# Mutating a nanobody against a Wildermuthbacteria four-helix bundle

The surface in question was a mostly helical patch on a four-helix bundle protein from Candidatus Wildermuthbacteria, together with the nearby start of its chain. Acidic, basic and hydrophobic side chains lay close together there. The binder was a 116-residue nanobody (VHH).

Target sequence, possibly one domain of the protein: MNLNRWKTFTKSQQLLMIGSEIMRANVWQRKDDEKFLGALERGMHLIKLCQLDEKWQNAKAMLAGLQEEFQKFSTKSRVDDTSVLYRAL

Starting nanobody: QVQLVESGGGLVRTGGSLRLSCAASGSSLRSYRIKWYRQAPGLQREWIATIYLIGGTQYASSVEGRFTGSRENEETVYLYLNNLEPEDTAVYYCEVTSLATLESYWGQGTQVTVSS

Predicted structure:
């Protein structure tokens, strides 16, 4: 997903796509590490694209916090249920 | 486009350590997945490590517990090789894959030689 294509989606569509990667991470957590990390990686990429999209100019702190939580799950410094990431959306 | 240079290889004795680096010239690797491969003489290239965009890592069973990949800045990724064995003798390559384009780029490789 490149930035130019990402900008063509609405904020609601962008949130659904991030949420889908969180759901995939939740399914694979402690079951398949490659699929788990792959989902978090794709979700992180979309979060970084949101940080470059003007539609999110008033949500920078939320996006930075969400990025930080994704990193904690990926390095396993946080091991609780990844469904908590939905609450940040 | 990304220009990559691997470095840090050399001759080391069994039980020794090395730090390999994969550096992007004038480019950020923030949005890139990093993989490390090695190729011993007469063998096929072998995947040994993945360093995900977000810092998670996976290793081949042959190197797990001995090798550690990390991102220490936006332009350079490292692979720490510990408790080296003669079977680790190979040319080591990094591959970077853009999550935006899905295009991959390779370095030229760095030689690691482990003497008994």
């Amino acid at each position: 997903m490149n930035l130019n294509r990402w900008k063509t989606f609405t904020k609601s569509q962008q949130l659904l796509m991030i949420g889908s990667e969180i759901m995939r991470a939740n399914v694979w957590q402690r079951k398949d590490d490659e699929k788990f990390l792959g989902a978090l990686e794709r979700g992180m990429h979309l979060i970084k694209l949101c940080q470059l999209d003007e539609k999110w100019q008033n949500a920078k702190a939320m996006l930075a916090g969400l990025q930080e939580e994704f990193q904690k799950f990926s390095t396993k410094s946080r091991v609780d249920d990844t469904s908590v990431l939905y609450r940040a959306l | 486009q990304v220009q990559l240079v691997e470095s840090g290889g050399g001759l080391v004795r069994t039980g020794g350590s090395l730090r390999l680096s994969c550096a992007a010239s004038g480019s950020s690797l923030r949005s890139y997945r990093i993989k490390w491969y090695r190729q011993a003489p007469g063998l096929q290239r072998e995947w040994i490590a993945t360093i995900y965009l977000i810092g998670g890592t996976q290793y081949a069973s042959s190197v797990e517990g001995r090798f550690t990949g990390s991102r220490e800045n936006e332009e350079t990724v490292y692979l720490y090789l510990n408790n080296l064995e003669p079977e680790d003798t190979a040319v080591y390559y990094c591959e970077v894959t853009s999550l935006a384009t899905l295009e991959s780029y390779w370095g030229q490789g760095t030689q690691v030689t482990v003497s008994s």

All structures and outcomes here came from computation, and none was measured in the lab. Numbering runs sequentially along each chain and follows no antibody scheme. Each mutant was built on the current lead and compared with it. At first that was the starting nanobody, which could not be placed reliably on the target.

## R33K, G56S, L99K and A100S

If tested, this mutant should come out behind the current lead. The mutations swapped one positive side chain for another in CDR1, added a serine in CDR2 and made two hydrophobic CDR3 positions polar. Neither design had a trustworthy binding mode, so there were no contacts to compare, and no single mutation could be blamed. All four were dropped.

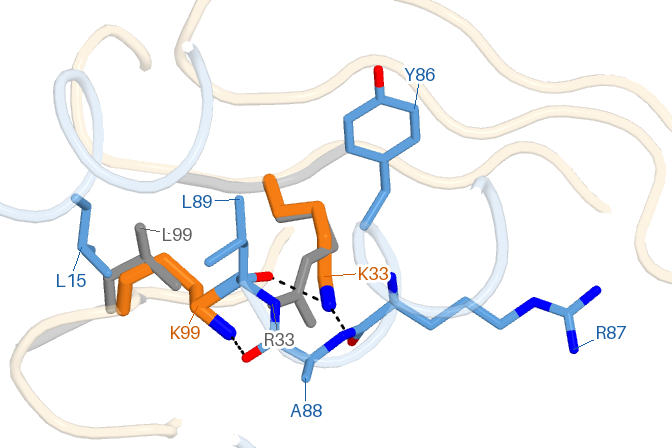
L99K and R33K near target L15 and Y86 to L89, with the old binder laid onto the new pose, old side chains in gray, new ones in orange and target residues in blue. Each close-up shows one of several predicted models, with close polar atoms joined by dashes; only those that persist from model to model count as bonds in the text.

## I54N

With I54N, the binder was predicted to hold the target less firmly. This CDR2 position traded a branched hydrocarbon for a polar amide, which costs more to remove from water. That may have mattered, but the docking was uncertain both before and after, so contacts could not confirm it. I54 stayed.

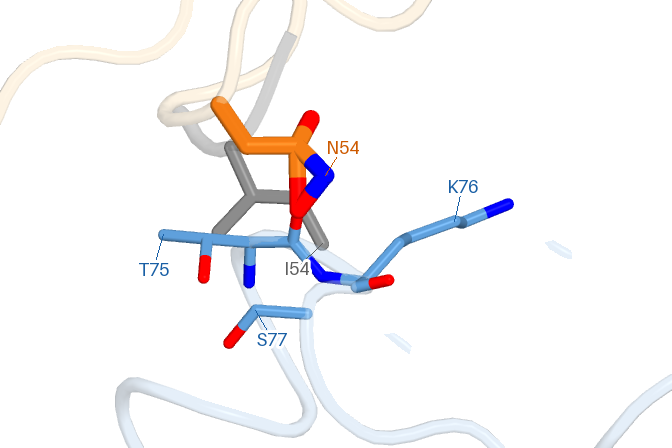
I54N near target T75, K76 and S77, with the old binder laid onto the new pose.

## T57V

The T57V mutant's affinity was estimated to be close to that of the current lead. Valine has roughly the shape of threonine, with a methyl in place of the hydroxyl. The old CDR2 residue's contacts were unknown, and V57 made no consistent contact with the target, which fitted a neutral result. The mutation was not carried forward.

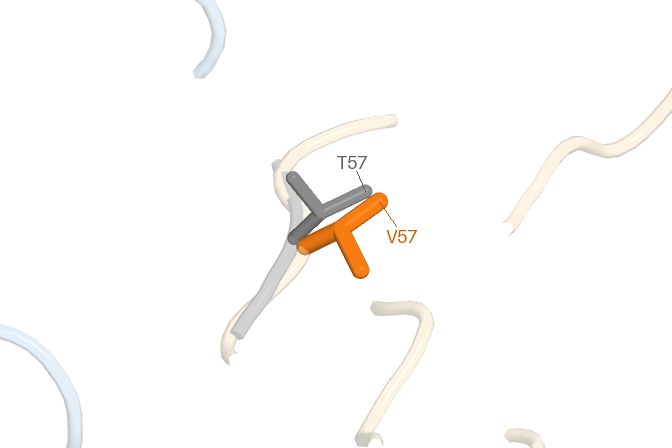
T57V, with no target residue close enough to be drawn.

## R33K

On its own, R33K looked like a worse binder than the current lead in the predictions. Lysine kept the positive charge in CDR1 but gave up arginine's longer reach and its flat guanidinium group, which can donate several hydrogen bonds. With neither version reliably docked, all I could infer was that charge alone did not replace arginine. R33 was retained.

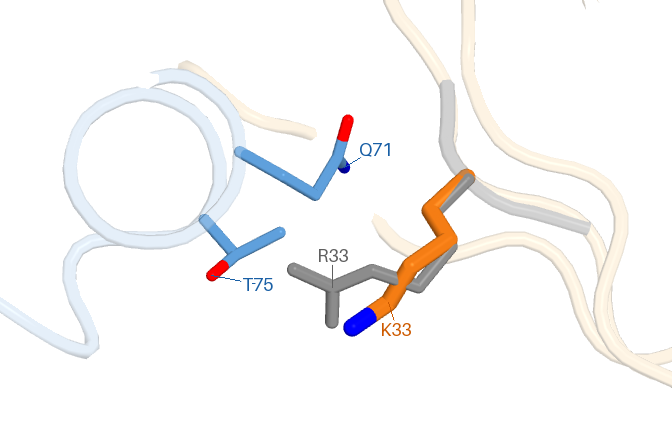
R33K near target Q71 and T75, with the old binder laid onto the new pose.

## A100L

With A100L, the binder was expected to bind less tightly. Leucine added hydrophobic bulk to CDR3, which generally helps only where there is room to bury it. The binding mode remained unresolved, so no contact explained the loss. The starting sequence was still the current lead.

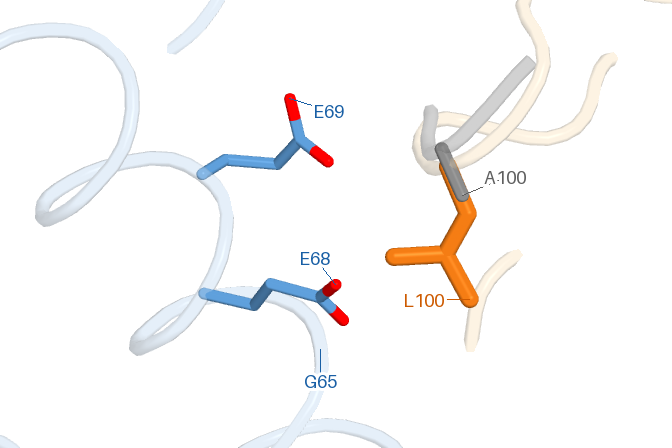
A100L near target G65, E68 and E69, with the old binder laid onto the new pose.

## R30N, Y52W, G56A and L99P

In a test, this combination should fall behind the current lead. It removed a charge from CDR1, enlarged an aromatic ring and a glycine in CDR2, and restricted the CDR3 backbone with proline. Again there was no dependable interface on either side of the comparison, and the four effects could not be separated. None was kept.

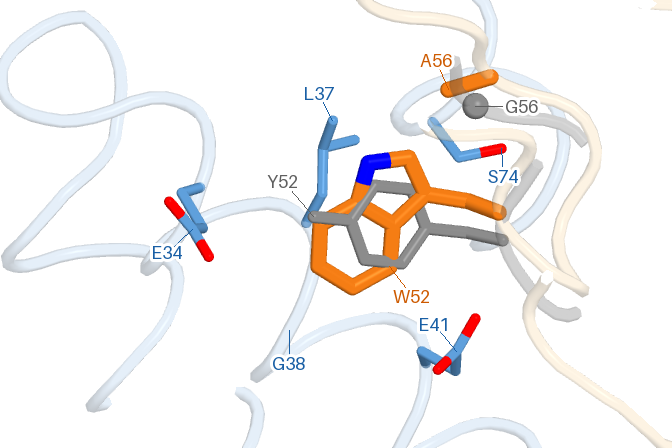
Y52W and G56A with target E34, L37, G38, E41 and S74.

## L53A

With L53A, the modelled binder held the target more firmly. The leucine's contacts had been unknown, but the design now settled into a definite position. In CDR2, A53 rested against target E41 and made a backbone hydrogen bond to it.

A backbone hydrogen bond needs the loop to come close to its partner. My reading was that leucine had been too bulky for that approach, while alanine's methyl left enough room. L53A became the current lead.

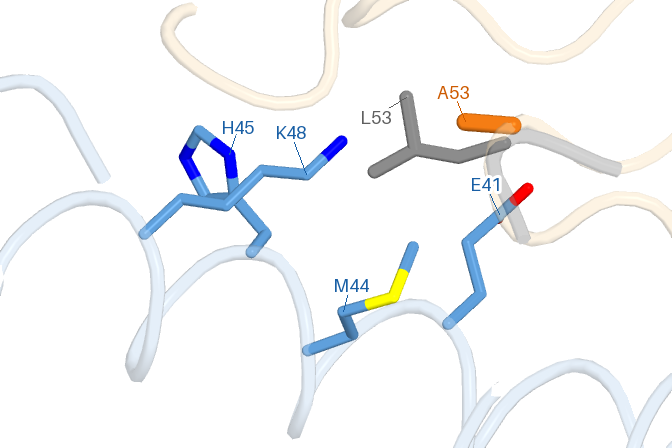
L53A with target E41, M44, H45 and K48.

## G56P

The G56P mutant's affinity was estimated to be far lower than that of the current lead. G56 in CDR2 had only grazed target L37 and S74, yet with proline the complex could no longer be modelled reliably.

Such light contact suggested that the cost lay in the backbone. Glycine can adopt angles that other residues cannot, whereas proline is tightly constrained and has no amide hydrogen to donate. It may have distorted the loop that carried A53 and I54. G56 stayed.

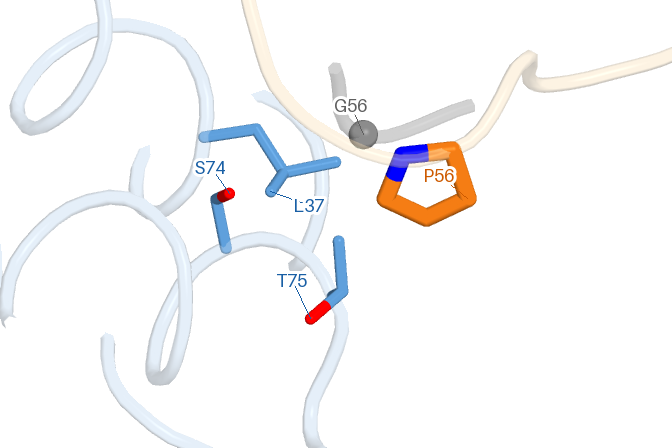
G56P with target L37, S74 and T75.

## I54V

The I54V mutant looked like a far better binder than the current lead in the model. I54 had nestled against target L40, E41, M44, F70, Q71 and S74, with a backbone hydrogen bond to S74. Valine, one carbon smaller, lost the contact with Q71 and kept the rest. Further along CDR2, G56 gained its own backbone hydrogen bond to S74.

Target L40, M44 and F70 offered a hydrophobic patch, and valine probably covered it while letting the loop seat better against S74. A preference for hydrocarbon here would also fit the earlier loss with asparagine, although that was tried before L53A. I54V joined L53A in the current lead.

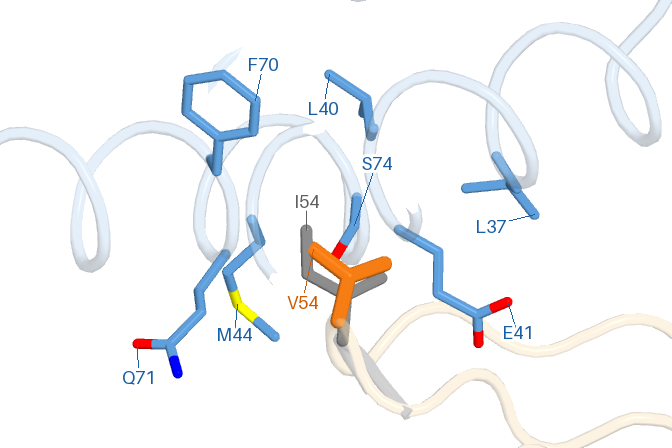
I54V with target L37, L40, E41, M44, F70, Q71 and S74.

## R33F

With R33F, the binder was expected to bind far less tightly. R33 in CDR1 had lain against target E41 and formed a salt bridge with it. Phenylalanine could neither balance that charge nor hydrogen-bond to the carboxylate, and the mutant had no well-defined binding mode.

Since lysine had also fallen short in the starting design, I inferred that E41 was best served by arginine's geometry as well as its charge. R33 was kept.

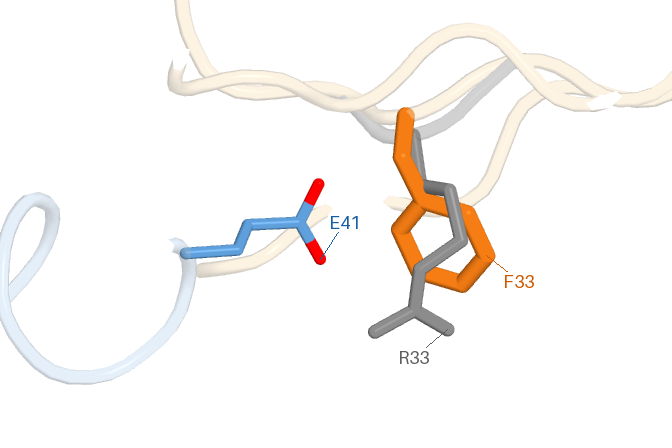
R33F and target E41, with the mutant laid onto the earlier design's pose.

## Y52M

If Y52M were tested, it should come out far behind the current lead. Y52 in CDR2 had pressed against target L37 and E41, whereas the methionine mutant could not be placed with any certainty. Methionine is hydrophobic but narrow and flexible, so it probably made a poor substitute for a broad, rigid ring. The mutation was discarded.

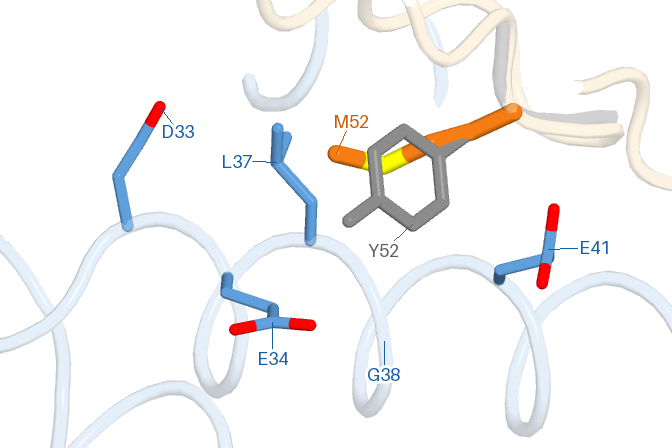
Y52M with target D33, E34, L37, G38 and E41, with the mutant laid onto the earlier design's pose.

## Y52L

With Y52L, the binder was predicted to hold the target much less firmly. Leucine might have suited target L37, but it was shorter than tyrosine and lacked both the flat face and the hydroxyl. The contacts with L37 and E41 gave way to an uncertain docking. As with methionine, hydrophobicity alone seemed insufficient, and Y52 stayed.

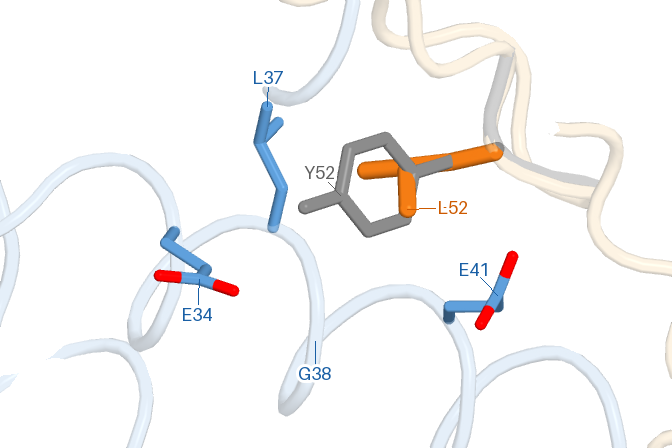
Y52L with target E34, L37, G38 and E41, with the mutant laid onto the earlier design's pose.

## Y52Q

The Y52Q mutant's affinity was estimated to be far below that of the current lead. Glutamine could in principle hydrogen-bond to target E41, but it offered little surface for L37, and no reliable complex emerged.

Polar and aliphatic replacements had now both done badly, which pointed to the shape of tyrosine's ring across those two target residues. Tryptophan had appeared only within a losing combination, so other aromatics remained an open question. The current lead was unchanged.

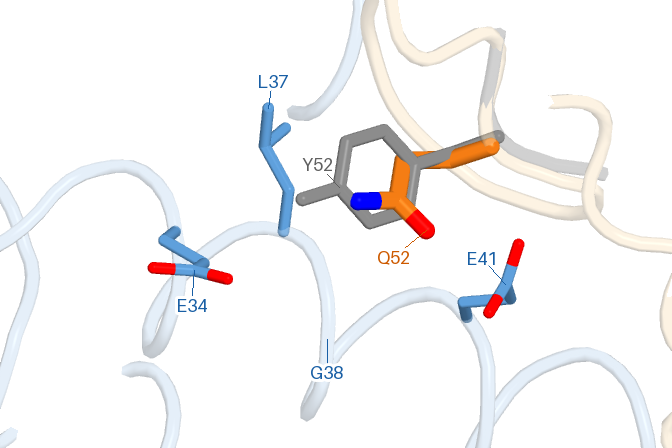
Y52Q with target E34, L37, G38 and E41, with the mutant laid onto the earlier design's pose.

## S31G, Y52K, G55S and L99H

This mutant looked like a far worse binder than the current lead in the predictions. In the lead, S31 had brushed target H45 and K48, and G55 had brushed S74 and T75. Y52 had covered L37 and E41. L99 in CDR3 had leaned on E41 and H45, and its backbone had hydrogen-bonded to that of target M1.

The mutant had no dependable interface. Losing Y52 was a plausible cause given the single mutants, but the other three changes could have contributed. All were dropped.

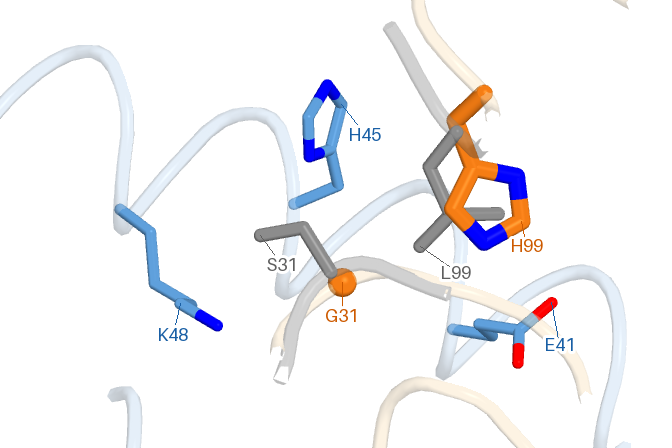
L99H and S31G with target E41, H45 and K48, with the mutant laid onto the earlier design's pose.

## S31A, G55R, G56Y and L99R

With these four mutations, the binder was expected to bind much less tightly. Y52 was intact this time, but the binding mode again became uncertain. S31 and G55 had made only light contacts, while G56 had hydrogen-bonded to target S74 and L99 had engaged M1, E41 and H45.

Large side chains on both CDR2 glycines may have crowded the loop, and arginine may have fitted poorly where leucine had sat. The combination could not distinguish these possibilities, and none of it was kept.

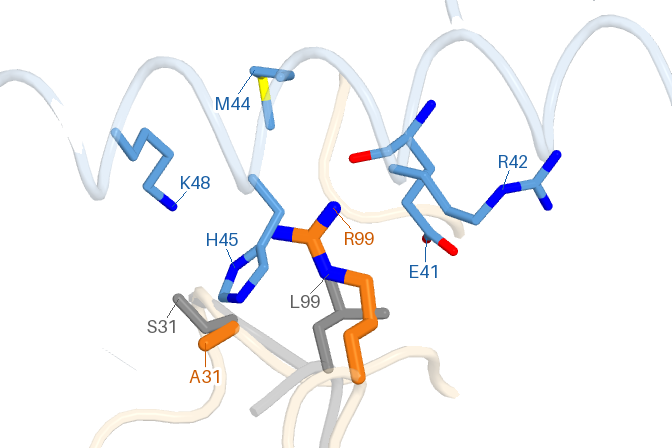
L99R and S31A with target E41, R42, M44, H45 and K48, with the mutant laid onto the earlier design's pose.

## R30D, S31D, Q58N and E103L

If tested, this mutant should come out ahead of the current lead. In CDR1, R30 had made a backbone hydrogen bond to target K48, but it had also put a positive charge beside that lysine. D30 gave up the bond, removed the repulsion and only skimmed K48. Next door, the faint contacts of S31 with H45 and K48 gave way to a salt bridge between D31 and K48.

In CDR2, Q58 had rested on target E34 and L37, while the shorter N58 merely grazed D33, E34 and L37. In CDR3, neither E103 nor L103 made a lasting contact. Better charge matching around K48 seemed the likeliest explanation, though no mutation was isolated. All four were carried forward.

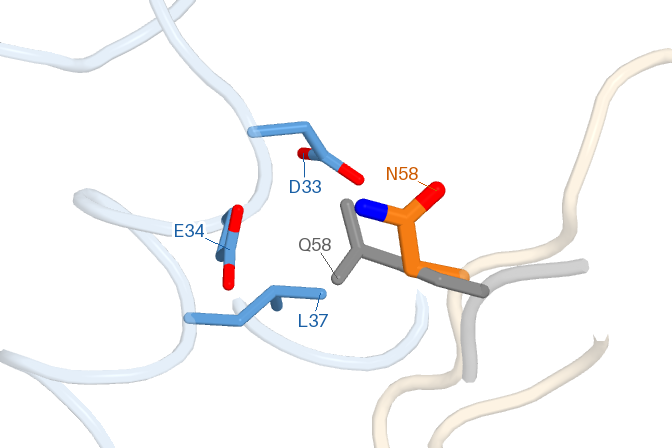
Q58N with target D33, E34 and L37.

## The resulting design

The best design combined R30D, S31D, L53A, I54V, Q58N and E103L. It was predicted to bind far better than the starting nanobody, and its interface was modelled with confidence.

Final sequence: QVQLVESGGGLVRTGGSLRLSCAASGSSLDDYRIKWYRQAPGLQREWIATIYAVGGTNYASSVEGRFTGSRENEETVYLYLNNLEPEDTAVYYCEVTSLATLLSYWGQGTQVTVSS

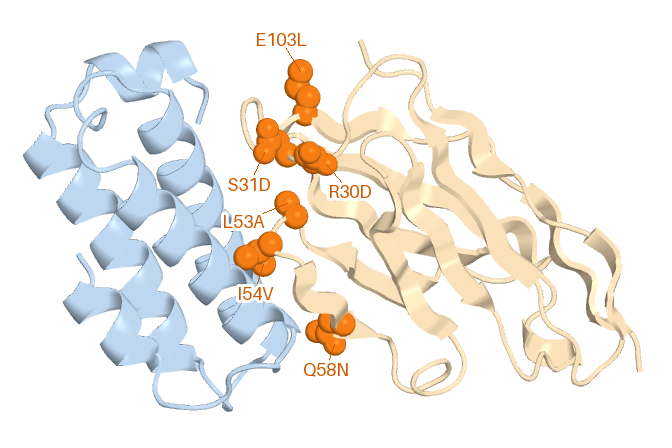
The whole final complex, with the target in pale blue, the binder in pale orange and the side chains that differ from the start as orange spheres.

## What this target wanted from a binder

The predictions favored an interface centered on target E41. Binder R33 supplied the salt bridge, Y52 laid its ring across E41 and L37, and a small residue, A53, reached E41 with its backbone. Beside them, the compact hydrophobic V54 covered target L40, M44 and F70, while the backbones of V54 and G56 hydrogen-bonded to S74.

In CDR3, L99 lay against target E41 and H45, and the backbones of L99 and A100 paired with the start of the target chain, at M1 and N2. Alanine fared better than leucine at position 100 in the starting design, while L99 was never changed alone. In CDR1, the predictions leaned toward acidic side chains near target K48, with D31 forming the salt bridge, though that evidence came from a combined mutant.

The things to avoid, according to the predictions, were replacing R33 even with lysine, removing the ring at 52, extra bulk at 53 or 54, a polar amide at 54 and proline at 56. Overall, they favored matched charges and side chains small enough to let the CDR2 backbone reach the helices.